Tuning a minibinder against a SUKH-1 protein

The target was the SMI1/KNR4 family protein SUKH-1 from Micromonosporaceae, or possibly one domain of it: MVDRTFPPLLAAALAAPFAVGHEGHDFEPFDEFDPAEEVTDWWRAWTGNDAAAEPPFRFFGMDGSGGQATLWVRDPSAPIDAQPVAFLGSEGELAVFARNLGDYVWLLANGVGPLELVDGLDREPQPIPALVALAPGEPRSVEVIAAGTEGLLDELEKFVEQVCNGPFDDDGEPF

The starting design was a 64-residue minibinder: MTVVERRVEKVLRQARKVYKKIKSPEYRKELLELFEFFLENPDDFEKLREYNRQFGKLILEARR

Here is the predicted structure of the unmutated complex.
Amino acid sequence: MVDRTFPPLLAAALAAPFAVGHEGHDFEPFDEFDPAEEVTDWWRAWTGNDAAAEPPFRFFGMDGSGGQATLWVRDPSAPIDAQPVAFLGSEGELAVFARNLGDYVWLLANGVGPLELVDGLDREPQPIPALVALAPGEPRSVEVIAAGTEGLLDELEKFVEQVCNGPFDDDGEPF
Amino acid sequence: MTVVERRVEKVLRQARKVYKKIKSPEYRKELLELFEFFLENPDDFEKLREYNRQFGKLILEARR
Repeated sequence: MVDRTFPPLLAAALAAPFAVGHEGHDFEPFDEFDPAEEVTDWWRAWTGNDAAAEPPFRFFGMDGSGGQATLWVRDPSAPIDAQPVAFLGSEGELAVFARNLGDYVWLLANGVGPLELVDGLDREPQPIPALVALAPGEPRSVEVIAAGTEGLLDELEKFVEQVCNGPFDDDGEPF
Repeated sequence: MTVVERRVEKVLRQARKVYKKIKSPEYRKELLELFEFFLENPDDFEKLREYNRQFGKLILEARR
């Protein structure tokens, strides 16, 4: 049985007030990771591949249209907080926000909503002191965080494409 | 368009695509009832979570 409890850093970051800009700048947080069965059902429906195996995703929140915020377990031998933070959008959008949880918390601490990286940032972000106090290690700018994700979006896109093109029913399309 | 209207538009697009692919009148009716459940309070994230859960299960069942 996989532990559904958030790591302490994620739990603390999601509990901090994050009121920047309009609704949809960040994710509605869950209280714990979704059960693997529900993630797998979602993944099969979303990819159109009913034969798809349990994906390496730990869903921790969603946007207003059902897109999933997730830790992406690229390396199961590594701790959960070392895994990238990604987005699987309801209409097939893909993003990687951070190479690990620490960088994700620094993104939020800079006052940038993750969905603003998908939809476009049209304001001057302001640091959020509570999140700055939580964030681990040396401060990181949005530019440094983004640079740390180099190659990860391409890898995620290839993985999703492989699952969509694998064994599946006659339709073979996401929604 | 407001943020809420954009959400409803995205959910509607997804539901419409699935509706077109479903052949069973019973599953089509179930999908419409599920979308109406979402529409009652489109800002209610717990309803959206339940909608997404049921939508995924409905898709998998309809494909069998």

The site was rich in acidic residues. The target's Phe30 and Met62 offered a nonpolar patch beside a loop carrying Gly64 and Ser65, while its Asp26, Asp34, Glu38, Asp50, Glu91 and Glu93 supplied negative charge. A target helix presented Asp41, Arg44 and Ala45. The binder met this surface with helices 1 and 3.

All structures here were computed rather than measured, so every effect on binding should be read as a prediction. Each round made substitutions in the working design, the best binder up to that point, and was judged against it.

Round 1 made Asn52Phe in helix 3, and the variant was predicted to bind far better. The asparagine had only grazed the target's Met62 and Gly66, whereas the phenylalanine packed against both, as well as Gly64 and Ser65. Glycines leave the backbone accessible, so a flat ring probably suited this surface, with the methionine as a nonpolar partner. Elsewhere, the binder's Arg7 gained a salt bridge to target Asp26, and its Lys21 stopped packing against target Asp171. The substitution was kept.

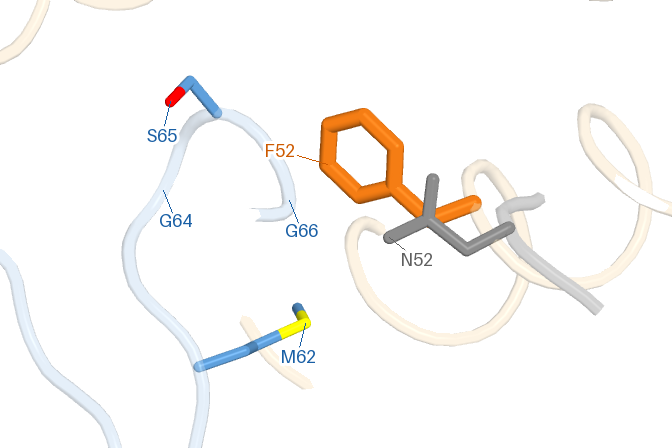
Asn52Phe, with the old side chain in gray, the new one in orange, and the target's Met62, Gly64, Ser65 and Gly66 in blue. These views use one predicted model apiece and draw its polar contacts as dashes; the description keeps to bonds found in a majority of the models.

Round 2 paired Lys10Arg with Gly56Thr, giving a design predicted to bind better. In the working design, Lys10 of helix 1 had rested against the target's Ser65 and paired with its Asp119. Arginine, whose broad charged tip can serve several partners, hydrogen-bonded to target Ser65 and Ser90 and formed salt bridges with Glu91 and Glu93. In helix 3, Thr56 packed against target Asp41, where glycine had merely brushed target Ala45. Either substitution could have supplied the gain, and both were carried forward.

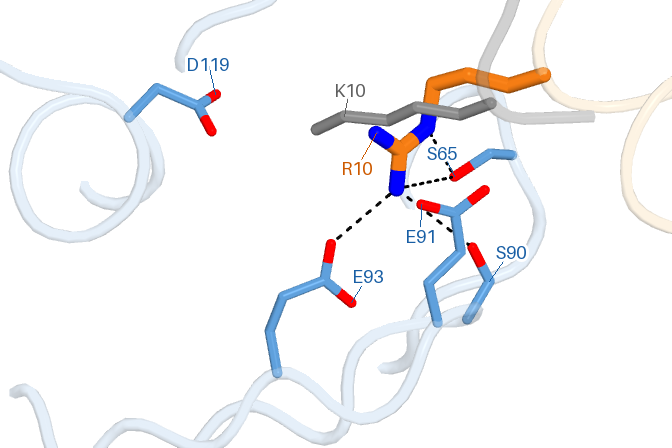
Lys10Arg among the target's Ser65, Ser90, Glu91, Glu93 and Asp119.

With Val3Lys and Arg49Glu in round 3, the design was predicted to bind far worse. It could not be placed reliably on the target, leaving only the old contacts to interpret. The binder's Val3 had touched target Glu23, and its Arg49 had lain across target Phe30 and Met62 while pairing with Asp34. Reversing that charge plausibly turned attraction into repulsion, although its effect was not isolated.

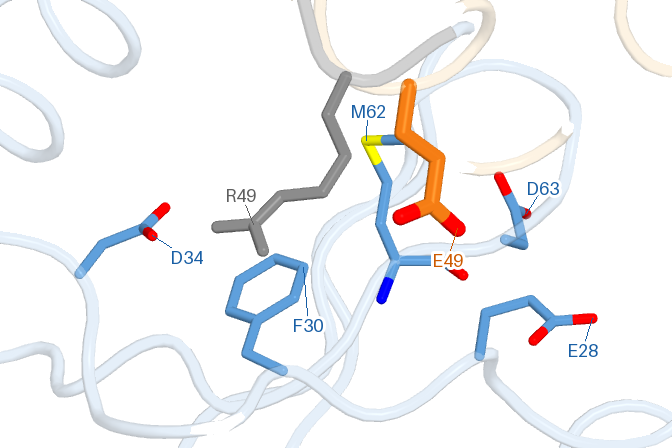
Arg49Glu, laid onto the earlier design's pose, near the target's Phe30, Asp34 and Met62.

Round 4 combined Val3Ile, Phe45Met and Leu60Ala, and this variant too was predicted to bind far worse. The isoleucine kept contact with target Glu23 and added Gly24. The methionine reached target Glu28 and Met62 but missed Phe30, and the alanine gave up leucine's packing against target Asp41, Arg44 and Ala45. Thinner nonpolar contact along helix 3 was a likely cause, though the binder's Arg6 also lost a salt bridge to target Glu23.

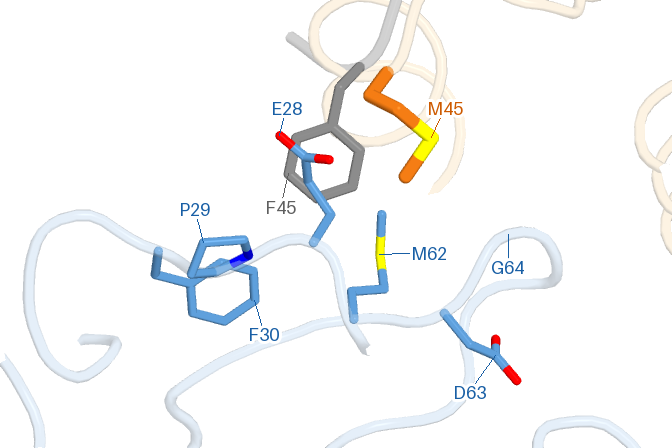
Phe45Met beside the target's Glu28, Phe30 and Met62.

Val3Ile, Val8Ile and Glu26Arg came together in round 5, and the result was predicted to bind better. Binder position 3 shifted its packing from target Glu23 to Gly24 and Asp26. Binder positions 8 and 26 had no lasting contact with the target before or after. They might have helped through internal packing or a more positive overall charge, but the contacts could not settle this. All three entered the working design, although its Arg10 lost the hydrogen bond to target Ser90.

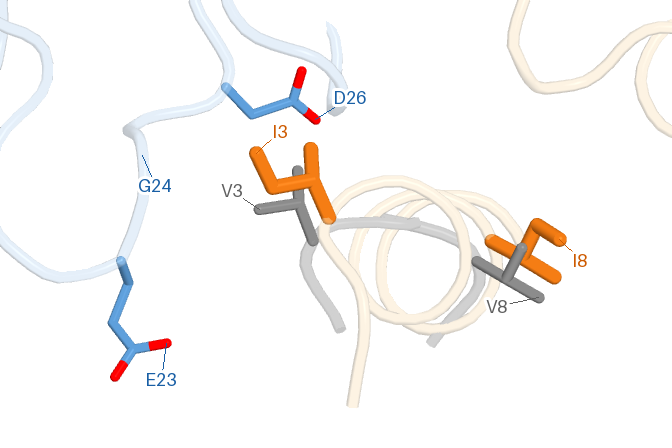
Val3Ile and Val8Ile, shown with the target's Glu23, Gly24 and Asp26.

Round 6 tried Arg6Lys, Arg7His and Arg49Tyr, a combination predicted to bind far worse. No dependable model of the complex emerged. The binder's Arg6 had hardly reached target Glu23, but its Arg7 and Arg49 had formed salt bridges with target Asp26 and Asp34, respectively. Histidine is mostly neutral and tyrosine is uncharged, so both bridges were probably forfeited.

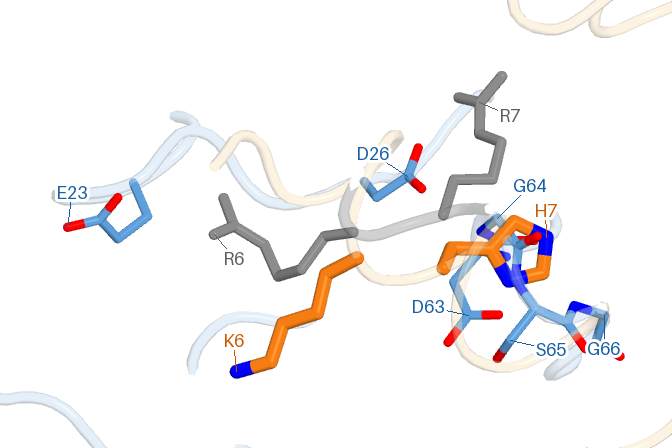
Arg7His and Arg6Lys, overlaid on the earlier design's pose, with the target's Glu23, Asp26 and Gly64.

In round 7, Phe45Leu alone gave a variant predicted to bind worse. Phenylalanine had spanned the target's Glu28, Phe30 and Met62, and leucine retained only Glu28. Being hydrophobic was evidently not enough at this position, where the reach and flat face of the ring seemed to matter.

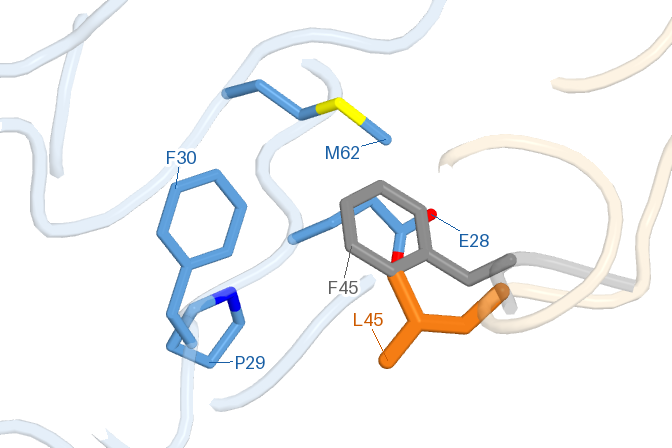
Phe45Leu with the target's Glu28, Pro29, Phe30 and Met62.

Round 8 introduced Arg63Gln, and the design was predicted to bind worse. Near the end of helix 3, the arginine had hydrogen-bonded to the backbone of target Arg44 and Ala45, packed against Ala45 and Gly48, and formed a salt bridge with Asp50. Glutamine made only glancing contact with that aspartate. Although it can donate hydrogen bonds, it apparently lacked the length and charge for this spot.

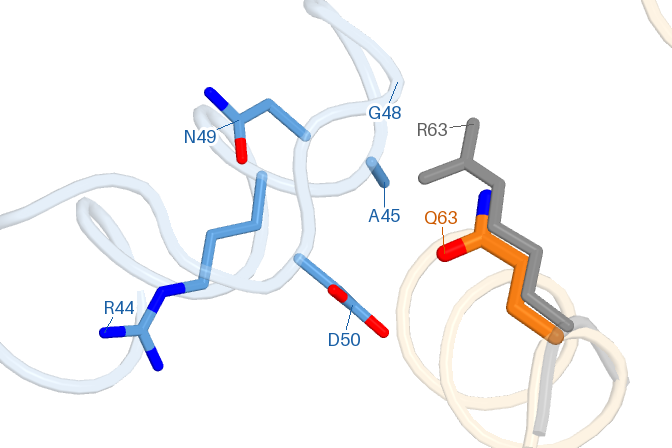
Arg63Gln near the target's Arg44, Ala45, Gly48 and Asp50.

The round 9 variant, carrying Phe45Leu and Leu60Glu, was predicted to bind far worse. Its position on the target was left uncertain. Because Phe45Leu alone had cost less, the glutamate appeared to add damage of its own. It replaced a leucine that had packed against target Asp41, Arg44 and Ala45, and would have brought negative charge close to Asp41.

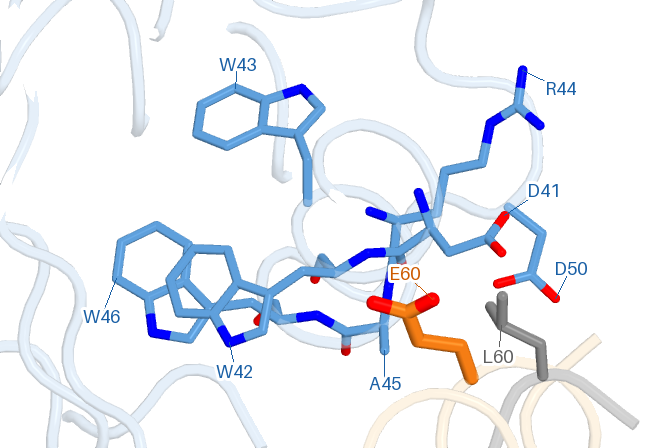
Leu60Glu, placed on the earlier design's pose, beside the target's Asp41, Arg44, Ala45 and Asp50.

Round 10 brought Lys21Asp and Arg53Met, and the variant was predicted to bind worse. The lysine's hydrogen bond to the backbone of target Phe175 disappeared, and aspartate found no steady partner. Methionine only skimmed target Glu38, with which arginine had both packed and formed a salt bridge. Each substitution also made the binder less positive against an acidic surface, so either could have contributed.

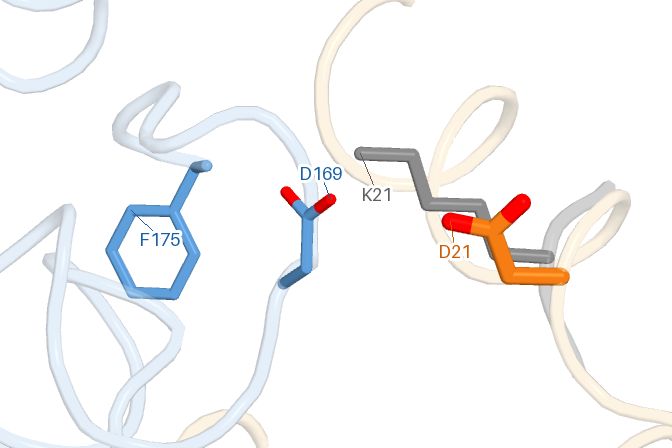
Lys21Asp with the target's Asp169 and Phe175.

Lys17Ile, Thr56Leu and Arg63Lys made up round 11, producing a design predicted to bind far worse. There was no trustworthy bound arrangement to inspect. Isoleucine could not have kept lysine's salt bridge to target Glu173, and leucine added bulk where threonine had met target Asp41. Lysine at binder position 63 preserved the charge but perhaps not arginine's hydrogen bonds to the target backbone. The share of each remained unknown.

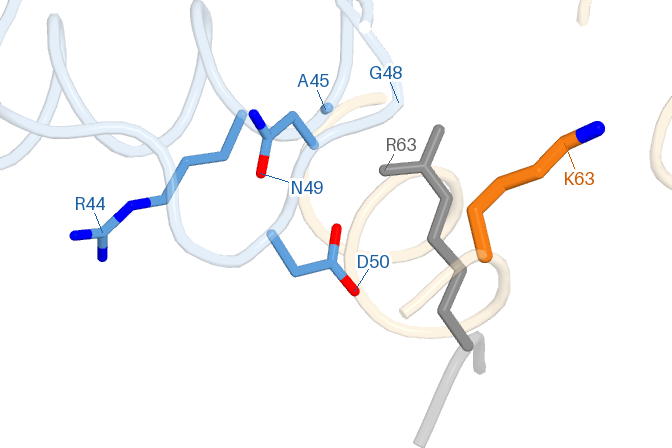
Arg63Lys, laid onto the earlier design's pose, with the target's Arg44, Ala45, Gly48 and Asp50.

In round 12, Arg49Tyr, Arg53Lys and Leu60Gln yielded a variant predicted to bind far worse, again without a reliable placement. Tyrosine removed the charge that had paired with target Asp34, lysine shortened the side chain facing target Glu38, and glutamine put a polar group where leucine had leaned on the target helix. Together they may have loosened much of the binder's helix 3.

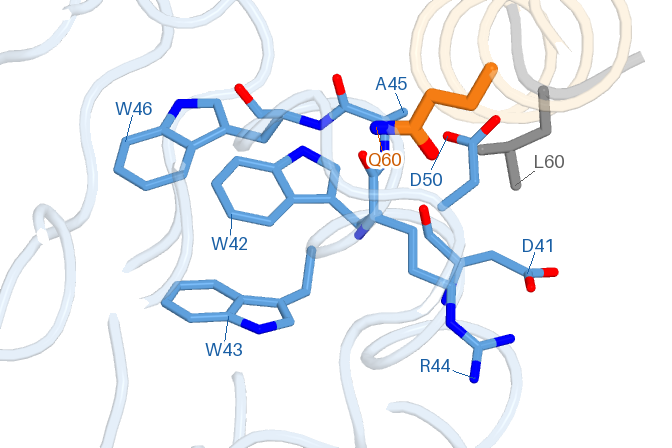
Leu60Gln, superimposed on the earlier design's pose, near the target's Asp41, Arg44 and Ala45.

Round 13 applied Arg10Lys, Pro25Glu and Phe52Asn, and the result was predicted to bind worse. Lysine kept the salt bridge to target Glu93 but lost the one to Glu91, along with the hydrogen bond to Ser65. Asparagine touched target Met62 without covering Ser65 and Gly66, and binder position 25 stayed out of the interface. Undoing two earlier substitutions probably explained the decline, despite some new packing along helix 1.

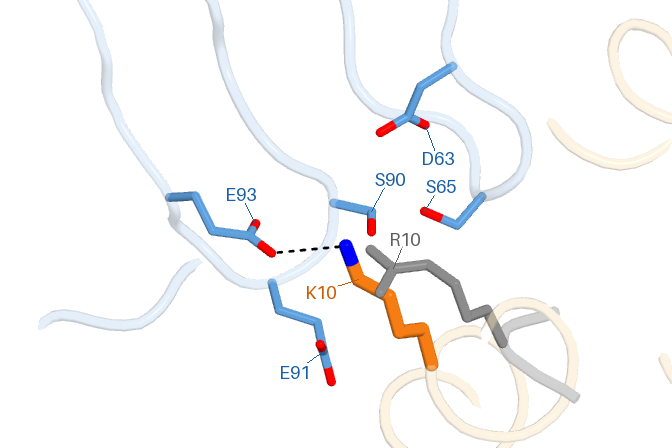
Arg10Lys among the target's Ser65, Ser90, Glu91 and Glu93.

After Phe45Ile, Thr56Leu and Arg63Asn in round 14, the design was predicted to bind far worse. The modeled complex was too uncertain to reveal new contacts. Rounds 7 and 8 suggested two possible causes: losing the ring that reached target Phe30 and Met62, and losing the arginine that paired with target Asp50. As before, the effect of Thr56Leu could not be separated.

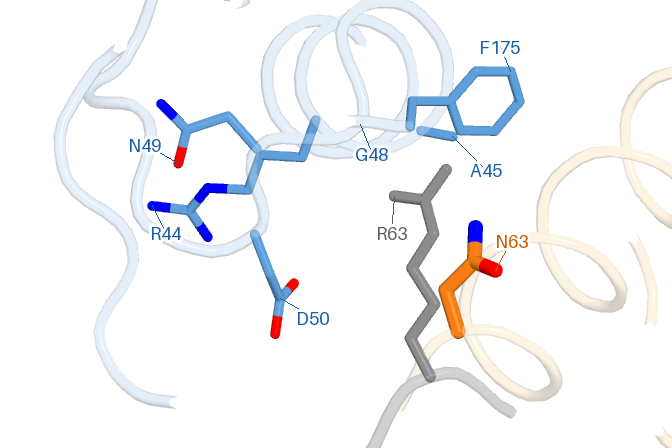
Arg63Asn beside the target's Arg44, Ala45, Gly48 and Asp50.

Round 15 tested Arg6Pro with Phe45Tyr, and the variant was predicted to bind far worse. It settled into no convincing position on the target. The binder's Arg6 had offered little direct contact, but proline lacks a backbone NH and could have distorted helix 1. Tyrosine kept the ring while adding a hydroxyl that may have fitted poorly among target Glu28, Phe30 and Met62.

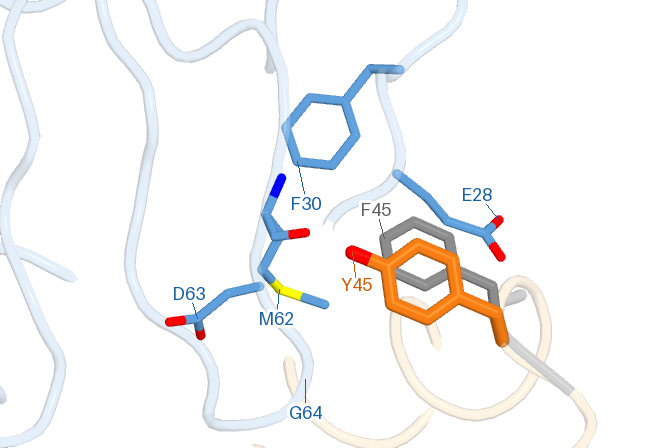
Phe45Tyr, overlaid on the earlier design's pose, with the target's Glu28, Phe30 and Met62.

Phe45Leu was joined by Leu60Arg in round 16, and this design was predicted to bind far worse. The binder's Leu45 again reached only target Glu28. Its Arg60 formed salt bridges with target Asp41 and Asp50, but sat close to the like charge of target Arg44. Meanwhile, the binder's Arg10 lost its bridges to target Glu91 and Glu93. Comparison with round 7 implicated the new arginine, suggesting that added salt bridges can be outweighed by repulsion and losses elsewhere.

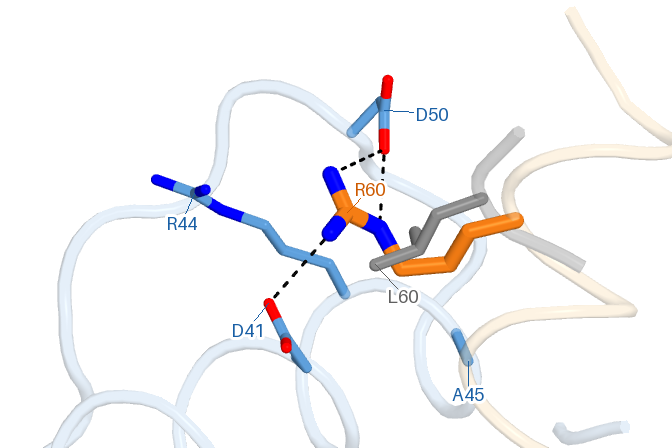
Leu60Arg among the target's Asp41, Arg44, Ala45 and Asp50.

Round 17 combined Arg13Asp, Phe45Asn and Thr56Ile, and the variant was predicted to bind about as well as the working design. Aspartate lost arginine's salt bridge to target Glu91. Asparagine hydrogen-bonded to target Glu28 but no longer reached Phe30 or Met62. Isoleucine, however, extended threonine's packing from target Asp41 to Trp42, Ala45 and Phe175. The new contacts may have offset the losses, but the working design stayed unchanged.

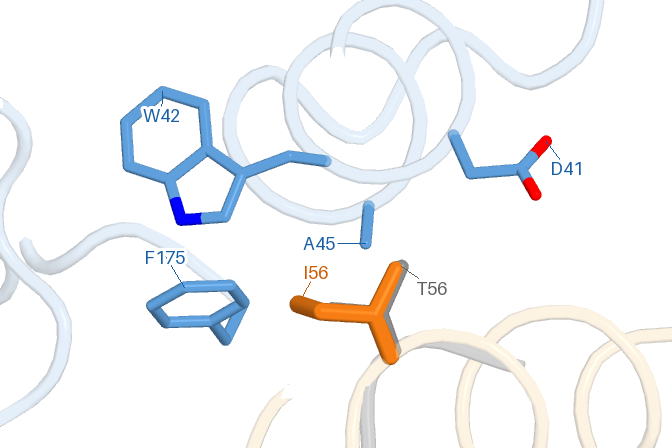
Thr56Ile with the target's Asp41, Trp42, Ala45 and Phe175.

With Arg7Tyr, Arg10Lys and Arg63Trp, the round 18 design was predicted to bind far worse, and no credible complex was obtained. All three arginines had formed salt bridges: the first with target Asp26, the second with Glu91 and Glu93, and the third with Asp50. Aromatic rings could not supply that charge, and lysine had been only a partial replacement in round 13, so both contacting helices probably suffered.

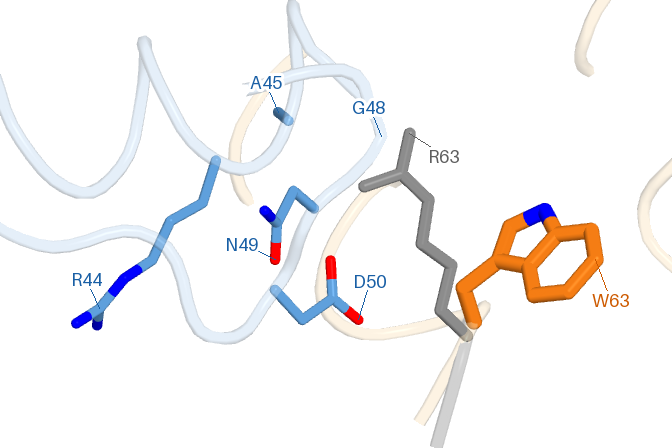
Arg63Trp, placed on the earlier design's pose, near the target's Arg44, Ala45, Gly48 and Asp50.

Round 19 made Ile3Phe and Arg6Phe, giving a variant predicted to bind worse. Both rings packed against target Glu23, which the arginine had only grazed, while isoleucine's contacts with target Gly24 and Asp26 vanished. The binder's Arg7 gained a salt bridge to target Glu28, but its Arg10 lost the one to Glu91. Large nonpolar rings seemed a poor match for this acidic loop.

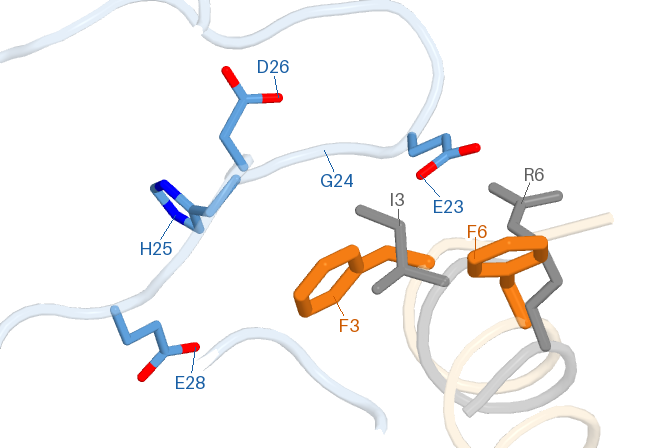
Ile3Phe and Arg6Phe beside the target's Glu23, Gly24 and Asp26.

The best design overall came from round 5 and was predicted to bind far better than the start. It carried Val3Ile, Val8Ile, Lys10Arg, Glu26Arg, Asn52Phe and Gly56Thr, and its interface was modeled with confidence.

Its sequence was: MTIVERRIERVLRQARKVYKKIKSPRYRKELLELFEFFLENPDDFEKLREYFRQFTKLILEARR

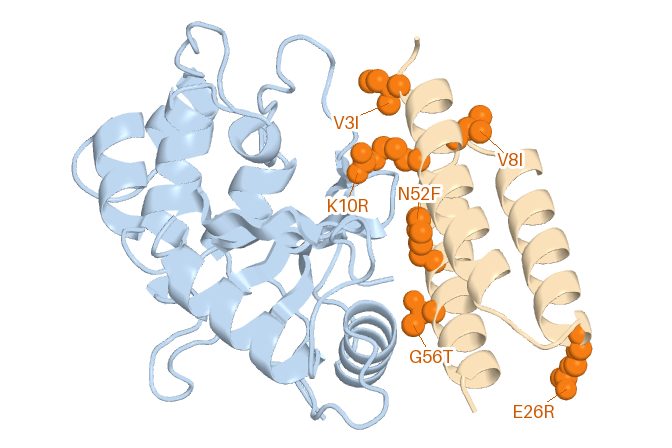
The whole final complex, with the target in pale blue, the binder in pale orange, and side chains that differ from the start as orange spheres.

Against this target, the predictions favored a nonpolar face on helix 3, supported by positive side chains. The clearest gain came from the binder's Phe52, lying on target Met62, Ser65 and Gly66. Binder Phe45 and Leu48 also packed around that methionine, and phenylalanine was preferred to leucine at position 45. Binder Ile59 and Leu60 covered the target helix, with leucine preferred to either charge at position 60. At binder position 56, threonine was part of an improvement and isoleucine looked promising, though neither was tested alone.

The predictions also favored keeping arginine at binder positions 7, 10, 49, 53 and 63, opposite the target's acidic residues. Only Arg63 was tested in isolation, and it combined a salt bridge with backbone hydrogen bonds. The patterns to avoid, mostly inferred from combined substitutions, were neutralizing or reversing these charges, shrinking the binder's Leu60 or making it polar, and placing proline or bulky rings near the start of helix 1.